The target was a SnoaL-like protein from Micromonospora.

Target sequence: MKSAEASVRESIERFLRGYARAVEAGDSGTIAASYAESYIEGDPSTSAVVTNDAEYRAALDARHTAMTEQFGLTGARVVVDDVLDLAPGHVLVHTRWTLDFAPSAGRAGSAQFAQTYVVRVGGDRPQILLYLSHEREDEALRKLGLVG

Starting nanobody (numbered sequentially, not by an antibody scheme): DVQLVESGGGLVQAGGSLRLSCAASGFTFSDSYMYWGRQAPGKGREWVSGIGWSNDDTAYASSVKGRFTISRDNAKNTLYLQMNNLKPEDTALYYCAKWESLADLIFGSGARVYWGQGTQVTVSS

Co-folded model of the target and the binder:
Amino acid sequence: MKSAEASVRESIERFLRGYARAVEAGDSGTIAASYAESYIEGDPSTSAVVTNDAEYRAALDARHTAMTEQFGLTGARVVVDDVLDLAPGHVLVHTRWTLDFAPSAGRAGSAQFAQTYVVRVGGDRPQILLYLSHEREDEALRKLGLVG
Amino acid sequence: DVQLVESGGGLVQAGGSLRLSCAASGFTFSDSYMYWGRQAPGKGREWVSGIGWSNDDTAYASSVKGRFTISRDNAKNTLYLQMNNLKPEDTALYYCAKWESLADLIFGSGARVYWGQGTQVTVSS
Repeated sequence: MKSAEASVRESIERFLRGYARAVEAGDSGTIAASYAESYIEGDPSTSAVVTNDAEYRAALDARHTAMTEQFGLTGARVVVDDVLDLAPGHVLVHTRWTLDFAPSAGRAGSAQFAQTYVVRVGGDRPQILLYLSHEREDEALRKLGLVG
Repeated sequence: DVQLVESGGGLVQAGGSLRLSCAASGFTFSDSYMYWGRQAPGKGREWVSGIGWSNDDTAYASSVKGRFTISRDNAKNTLYLQMNNLKPEDTALYYCAKWESLADLIFGSGARVYWGQGTQVTVSS
């Protein structure tokens, strides 16, 4: 699999940096707009098809409230490791995420995860069609003591 | 199958109290992160209070802090919400909810969030 052109890589980096800011801020409009109408999410154990509708967007707002009030989310950052040509108009993107937490009842810390995306490019904006976490995200949070 | 069954709602005067219960089955309750949400007429769902694996790990929305107390009894597989000094703006359908994993809280869509049918709380002035 070949590396994408530099202009495509730069576009993906800009897109995911904006997406990470939206996750940190709870900007459910920008989060939802980053995904296709339907998309796949998965980890090593499970996968699910998600419909990107009004109920999904409402759930993002509730999720952000829990992240800030219960877990103390203070930062979300992403690093793009690779952008690879997958097929015409589609790229494979390997990333590493860092989430920072400062809960009132627990230890401050960070969780790090690798995620792989399939992104459709060439339209008005990039759209995520699929993401795969390389490990279960709750395992990383358990190491921080946020959930026991 | 995961089942969550809420009870304890009703009609109460402002300043009154209610205790909601959520009976859980079909999963290991003590290993699950739980919360109460509510939905008022014409509004979206709102997170109200969450609890980790023990009663020492609790959090509250600012609108209910100091008035509501979340708790769990892991031996009875039951989640509770004690609601004191109720106000008309607390009128809503109240749900308990279970996250499948913490990944659903951080990166997931909420597609695997399980909720009960809810119990109605109506606070008259």

All structures and changes in binding were computed, not measured.

For the first variant, Ile51→Glu, Ala111→Tyr and Arg112→Lys, the predicted verdict on binding was unfavorable. In the binder's CDR3, Tyr111 lay against target Arg63, but Lys112 lost the arginine's hydrogen bond to target Thr46. Glu51, like the isoleucine, only grazed target Gln70. The binder shifted, gaining backbone hydrogen bonds but giving up nonpolar contacts with target Phe71 and Leu141. The starting design remained the parent, the best design so far.

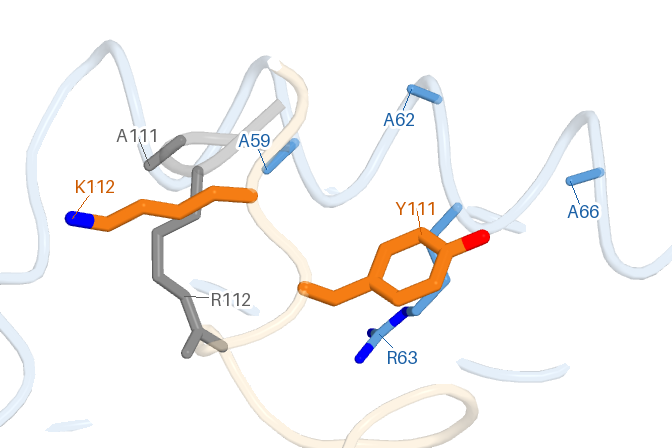
Arg112→Lys and Ala111→Tyr near target Ala62, Arg63 and Ala66, with the old binder laid onto the new pose (old side chains gray, new ones orange, target residues blue). Each close-up shows one of several predicted models, with close polar atoms joined by dashes; a bond that most other predictions lack is treated as absent in the text.

With Ala59→Gln, Ala103→Tyr and Leu105→Asp, recognition of the target was predicted to deteriorate. In the parent, Ala59 rested against target Glu69 and Gln70, Ala103 against Glu137, and Leu105 against Phe71. The variant could not be placed reliably, so a penalty for putting a carboxylate beside the phenyl ring was only a possibility.

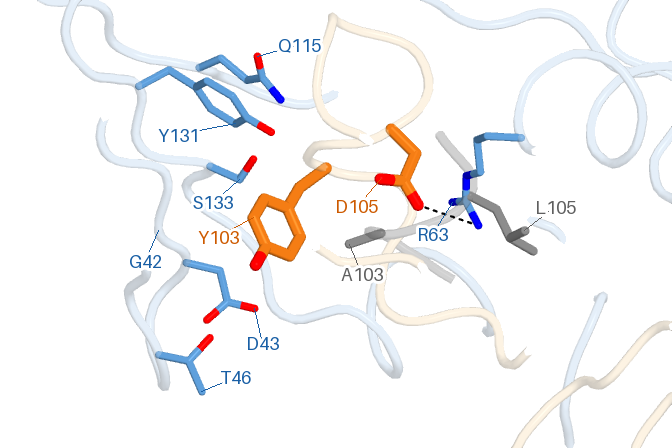
Ala103→Tyr and Leu105→Asp, shown with target Asp43, Arg63, Gln115 and Tyr131.

Carrying Gly50→Tyr, Gly52→Asn and Gly108→Lys, the binder was severely impaired in predicted binding relative to the parent. The CDR2 glycines had skimmed target Gln70, and Gly108 had lain just within reach of target Glu41, Arg63 and Tyr131. No dependable complex emerged, perhaps because at least one site lacked room for the added side chain.

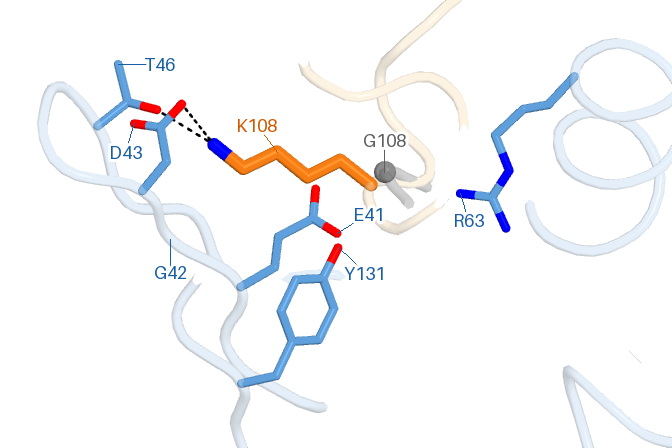
Gly108→Lys, shown with target Glu41, Arg63 and Tyr131.

The Ile106→Leu variant was expected to bind much more strongly than the parent, and replaced it. This CDR3 residue kept its backbone hydrogen bond to target Arg63 and its contact with Met67, but exchanged target Leu99 and Leu141 for Phe71 and Leu144. The pose shifted, adding a salt bridge from binder Lys65 to target Glu69 and bringing binder Trp99 against target Ala62. Because the isomers differ in branching and little in hydrophobicity, the gain probably reflected shape and the accompanying repositioning.

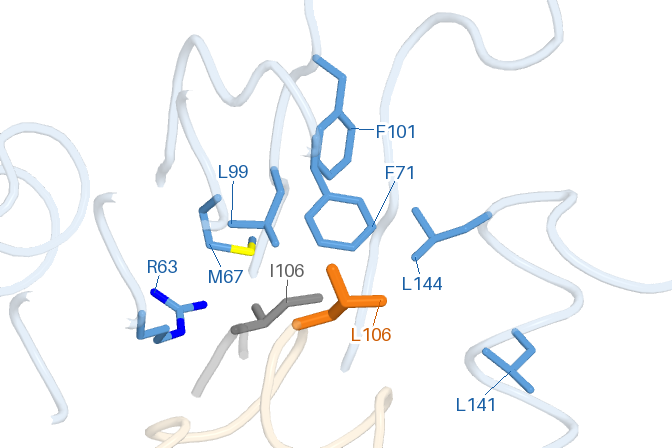
Ile106→Leu among target Arg63, Met67, Phe71, Leu99, Leu141 and Leu144.

Set against this parent, the variant with Trp53→Met, Asp57→Ala and Ser101→Pro was far inferior in computed binding. Met53 met target Gly148 where tryptophan had covered Leu146 and Val147. Ala57 lost the backbone hydrogen bond to target Gln70, and Pro101, lacking a hydroxyl, traded a hydrogen bond to target Glu137 for contact with Asp138. The binder moved, and its Leu106 left target Phe71 and Leu144.

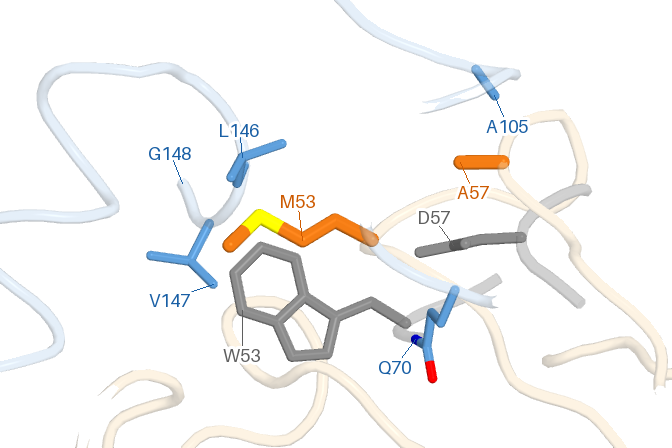
Trp53→Met and Asp57→Ala, shown with target Gln70, Ala105, Leu146, Val147 and Gly148.

Gly52→Leu, Asp104→Glu and Phe107→Tyr left the nanobody a stronger predicted binder, and all were carried forward. Leu52 supplied a nonpolar side chain against target Phe71. Tyr107 stayed on target Phe113 and Ala140 but exchanged Leu99 and Ala111 for Ser133 and Glu135, polar neighbors suited to a hydroxyl. Glu104 remained near the like charge of target Glu41. Elsewhere, binder Asp57 gained a salt bridge with target Arg107. No single mutation could be credited.

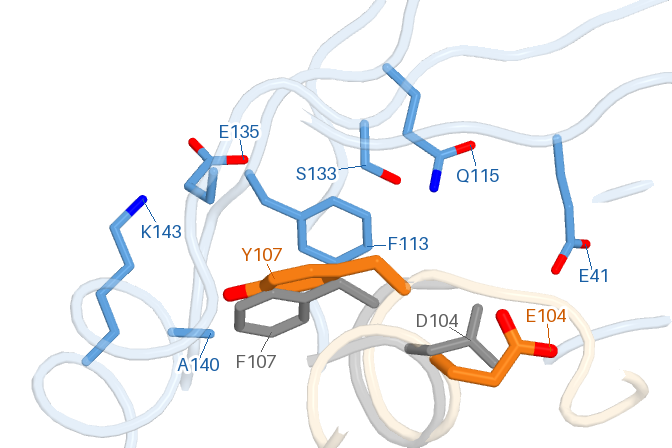
Phe107→Tyr and Asp104→Glu, shown with target Glu41, Phe113, Ser133, Glu135 and Ala140.

For Trp99→Leu, Glu100→Thr and Leu105→Val, the computed verdict on binding was strongly unfavorable. Leu99 touched target Ala62 instead of Ala66, and the shorter Val105 lost target Phe71 and Arg63, including the backbone hydrogen bond, while reaching target Leu99. Binder position 100 stayed peripheral. The pose shifted and the salt bridge to target Arg107 broke, suggesting that the smaller side chains seated the binder less well on the helix bearing Arg63.

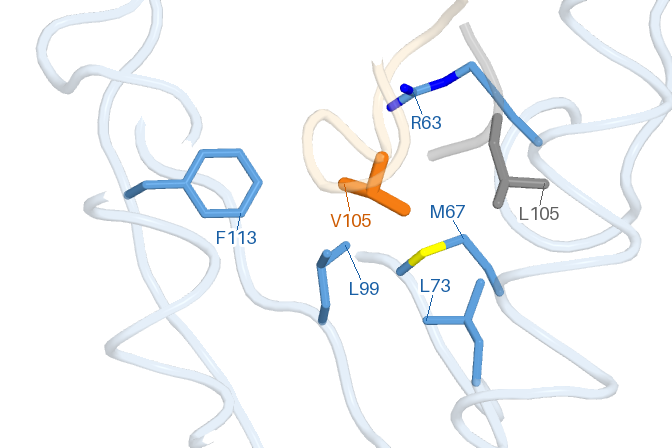
Leu105→Val near target Arg63, Met67 and Leu99, with the old binder laid onto the new pose.

With Arg112→Asn alone, recognition was expected to worsen. The arginine had formed salt bridges with target Glu41 and Asp43 and a hydrogen bond to Thr46, whereas asparagine only hydrogen-bonded to Glu41. This acidic patch appeared to favor a long, positively charged side chain, although lysine had found no stable partner in the first variant.

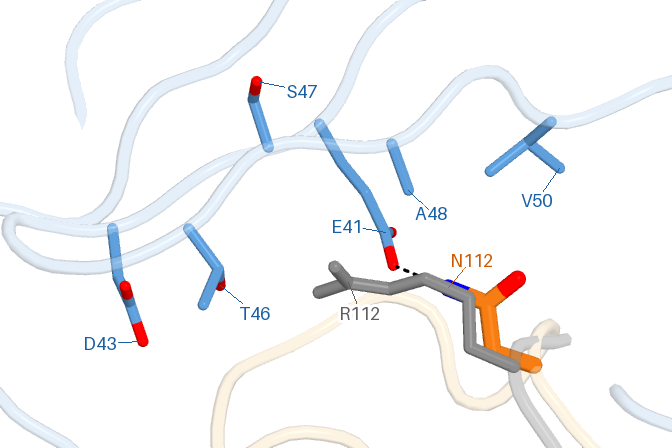
Arg112→Asn beside target Glu41, Asp43, Thr46 and Ala48.

Carrying Leu105→Tyr, the binder was greatly impaired in modelled binding. Tyrosine retained target Phe71 and reached Ala66, but gave up Met67 and the backbone hydrogen bond to Arg63. Neighboring binder Leu106 also lost its bond to target Arg63 and its contact with Leu144, so the larger ring probably displaced this stretch of CDR3.

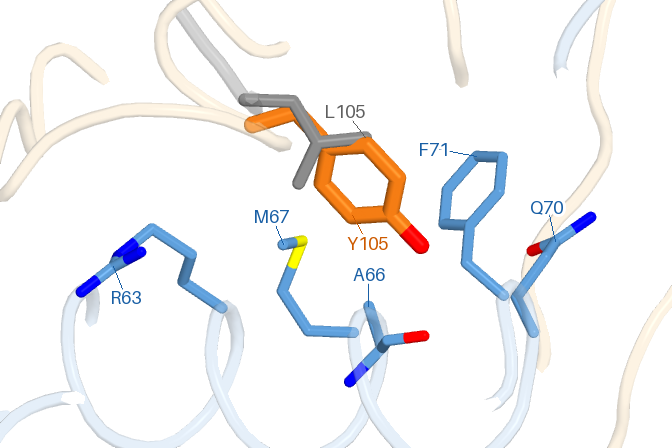
Leu105→Tyr beside target Arg63, Ala66, Met67 and Phe71.

For the variant with Glu100→Met, Leu105→Phe and Ala111→Asn, binding was expected to be much weaker than the parent's. Phe105 kept the leucine's partners and added target Ala66, Asn111 remained against target Val50 and Tyr56, and Met100 made no lasting contact. These local contacts did not explain the drop, although links to target Arg107, Glu137 and Leu144 were lost elsewhere.

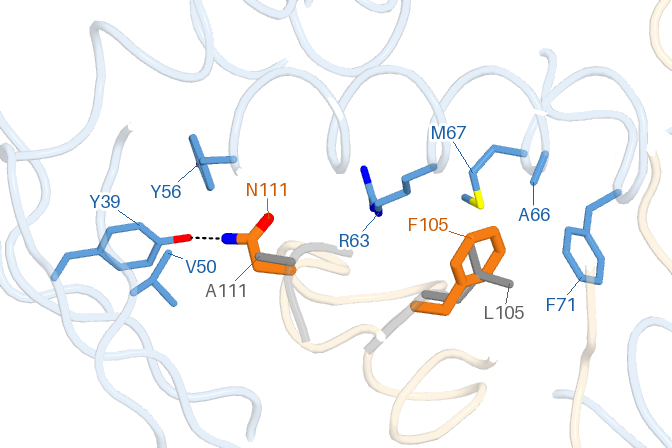
Leu105→Phe and Ala111→Asn, shown with target Val50, Tyr56, Arg63, Met67 and Phe71.

Compared with the parent, the variant with Asp31→Ser, Leu106→Ile and Ser109→Pro was superior in predicted binding and became the new parent. Pro109 exchanged the serine's hydrogen bonds to target Tyr39, Glu41 and Tyr131 for packing against target Tyr35 and Tyr131, and may also have stiffened the loop. Ser31 lay outside the interface. The restored Ile106 touched target Met67, Phe71 and Leu144, as leucine had when first introduced, suggesting that placement mattered more than the choice of isomer.

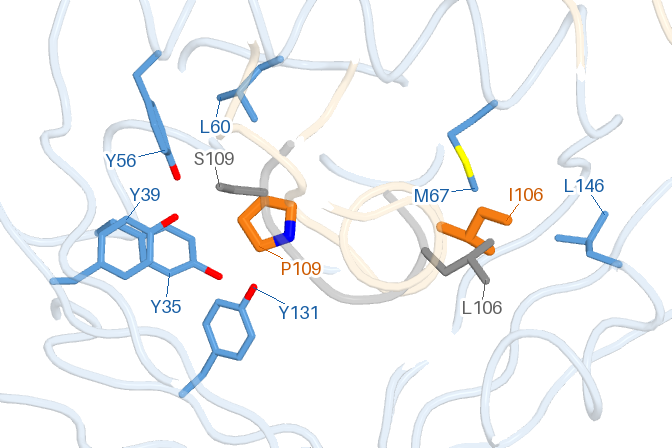
Leu106→Ile and Ser109→Pro, shown with target Tyr35, Tyr39, Met67 and Tyr131.

Gly50→Tyr, Asp57→Glu and Tyr107→Ala left the nanobody a far weaker predicted binder. Alanine removed a side chain that had contacted target Phe113, Ala140 and Leu144 and hydrogen-bonded to Glu135. The other mutations added bulk near target Gln70 and lengthened the acid paired with target Arg107. Any of these could have contributed, but the variant's placement was too uncertain to interpret.

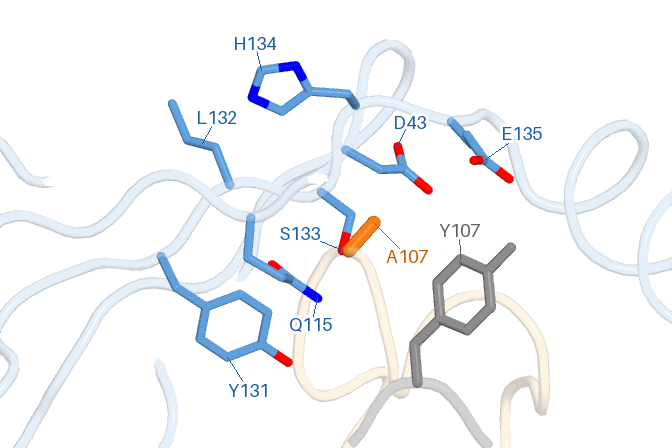
Tyr107→Ala near target Gln115, Ser133 and Glu135, with the variant laid onto the parent's pose.

On Gly108→Val, the predicted binding verdict was unfavorable. Valine reached target Val23 and Trp97 but lost the glycine's backbone hydrogen bond to Tyr131. Hydrogen bonds from binder Trp53 and Leu102 also disappeared. The added nonpolar contact apparently did not compensate, perhaps because a β-branched residue restricts backbone conformations open to glycine.

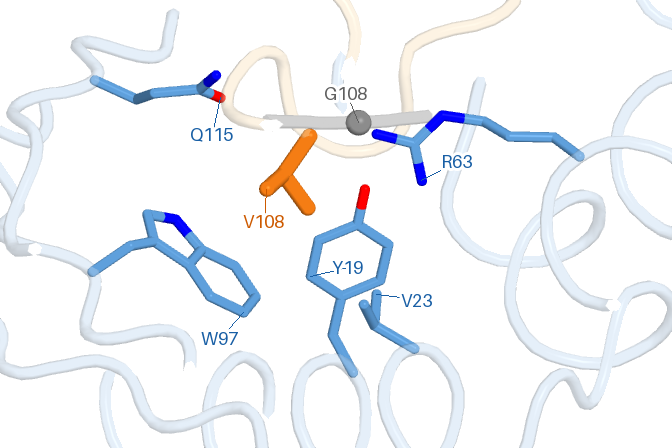
Gly108→Val among target Tyr19, Val23, Arg63 and Trp97.

With Tyr35→Phe, Asp57→Lys and Ala59→Val, recognition was predicted to deteriorate sharply. Binder Phe35 and Val59 kept their predecessors' partners, whereas Lys57 retained the backbone hydrogen bond to target Gln70 but lost the salt bridge with Arg107. Charge reversal was a plausible cause, though it was not isolated, and binder Trp47 also withdrew from target Ala66 and Glu69.

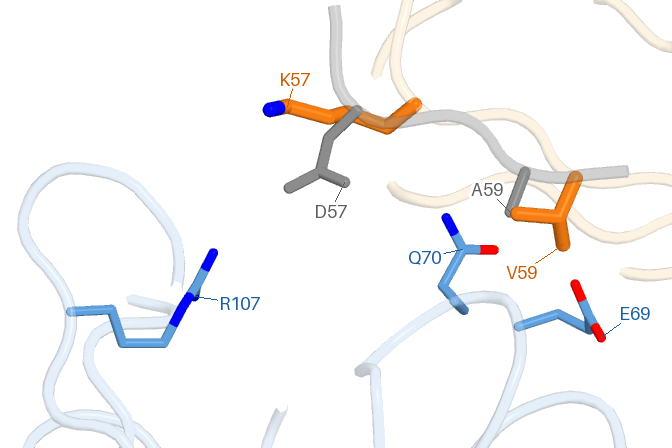
Ala59→Val and Asp57→Lys beside target Glu69, Gln70 and Arg107.

Bearing Asp57→Asn, Ile106→Leu and Tyr107→Arg, the binder was impaired in computed binding. Neutral Asn57 lost the salt bridge with target Arg107, and Leu106 kept its nonpolar partners but not the backbone hydrogen bond to target Arg63. The binder's new arginine paired with target Asp43 while losing Leu144, a trade that apparently did not offset the other losses.

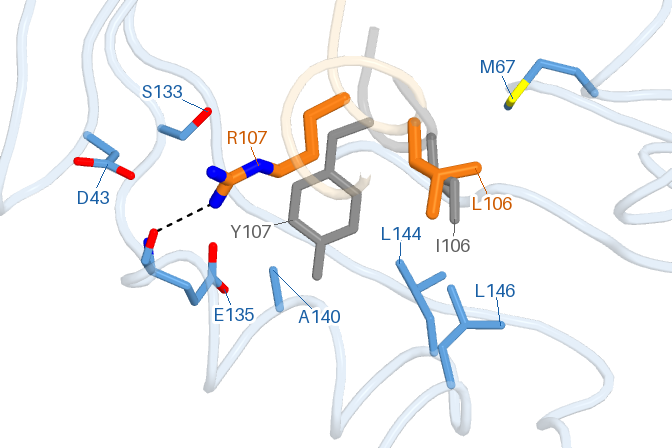
Tyr107→Arg and Ile106→Leu, shown with target Asp43, Met67, Glu135 and Leu144.

The variant with Tyr33→Arg, Gly50→Phe and Asp57→Leu was expected to bind far more weakly than the parent. All the replaced residues had bordered target Gln70, with Tyr33 and Asp57 hydrogen-bonding to it and also engaging target Phe71 and Arg107, respectively. Disruption of this cluster seemed likely, but no trustworthy arrangement was obtained to show it.

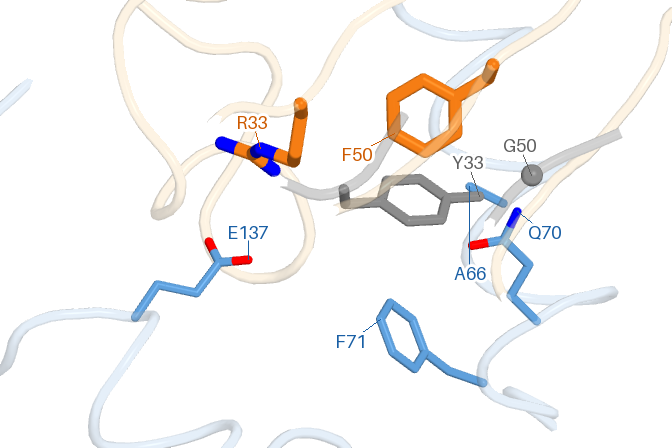
Tyr33→Arg and Gly50→Phe, shown with target Ala66, Gln70, Phe71 and Glu137.

Set against the parent, the variant with Tyr33→Trp, Ala59→Leu and Pro109→Glu was far inferior in predicted binding. It enlarged residues adjoining target Gln70 and put a charge where proline had nestled against target Tyr35 and Tyr131. Its binding mode was unresolved, so crowding and charge burial remained conjectures.

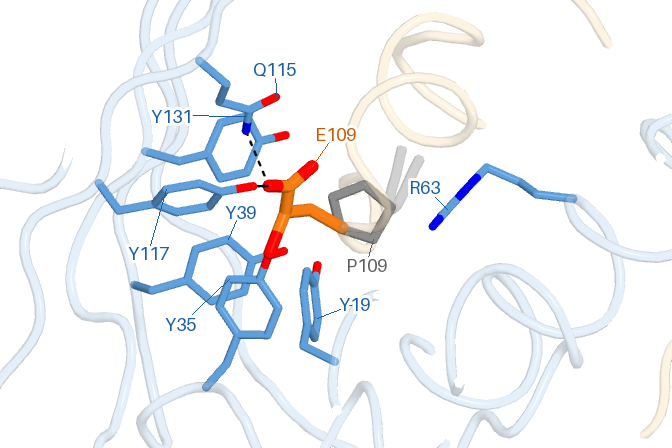
Pro109→Glu, shown with target Tyr19, Tyr35, Tyr39, Arg63 and Tyr131.

The best design overall carried Asp31→Ser, Gly52→Leu, Asp104→Glu, Phe107→Tyr and Ser109→Pro, with position 106 returned to isoleucine. It was predicted to bind far better than the starting nanobody, and its interface was modelled with confidence.

Final sequence: DVQLVESGGGLVQAGGSLRLSCAASGFTFSSSYMYWGRQAPGKGREWVSGILWSNDDTAYASSVKGRFTISRDNAKNTLYLQMNNLKPEDTALYYCAKWESLAELIYGPGARVYWGQGTQVTVSS

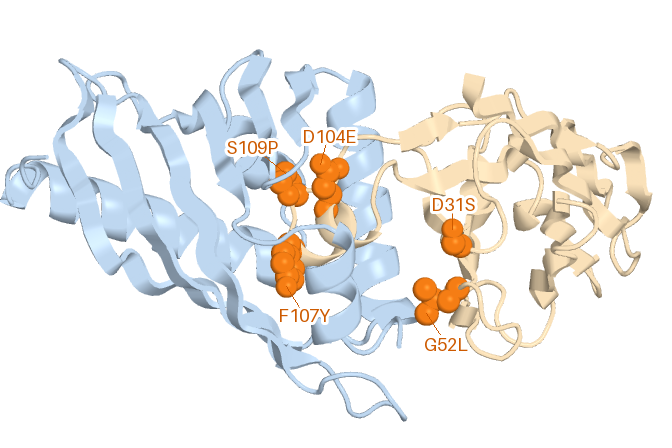
The whole final complex, with the target pale blue, the binder pale orange and side chains that differ from the start as orange spheres.

Taken together, the predictions favored a CDR3 that combined nonpolar packing with backbone hydrogen bonds to target Arg63, Tyr131 and Glu137. This meant leucine at 105, isoleucine or leucine at 106 against target Met67, Phe71 and Leu144, glycine at 108, and arginine at 112 beside target Glu41. Binder Tyr107 on target Phe113 and Glu135, Pro109 against target tyrosines, and Leu52 on target Phe71 were favored only as parts of combined mutations. Along the target helix from Ala62 to Phe71, the preferred design kept aromatic residues at binder positions 33, 47 and 99 and small ones at 50 and 59, with Asp57 pairing with target Arg107 nearby.

The predictions argued most directly against tyrosine at binder position 105, valine at 108 and asparagine at 112, each tested alone. Every variant that enlarged Gly50 or Ala59, or replaced Tyr33, Asp57 or Leu105, also fared worse, although nearly all carried other mutations. New side-chain contacts were generally a poor exchange when they cost CDR3 its backbone hydrogen bonds to target Arg63.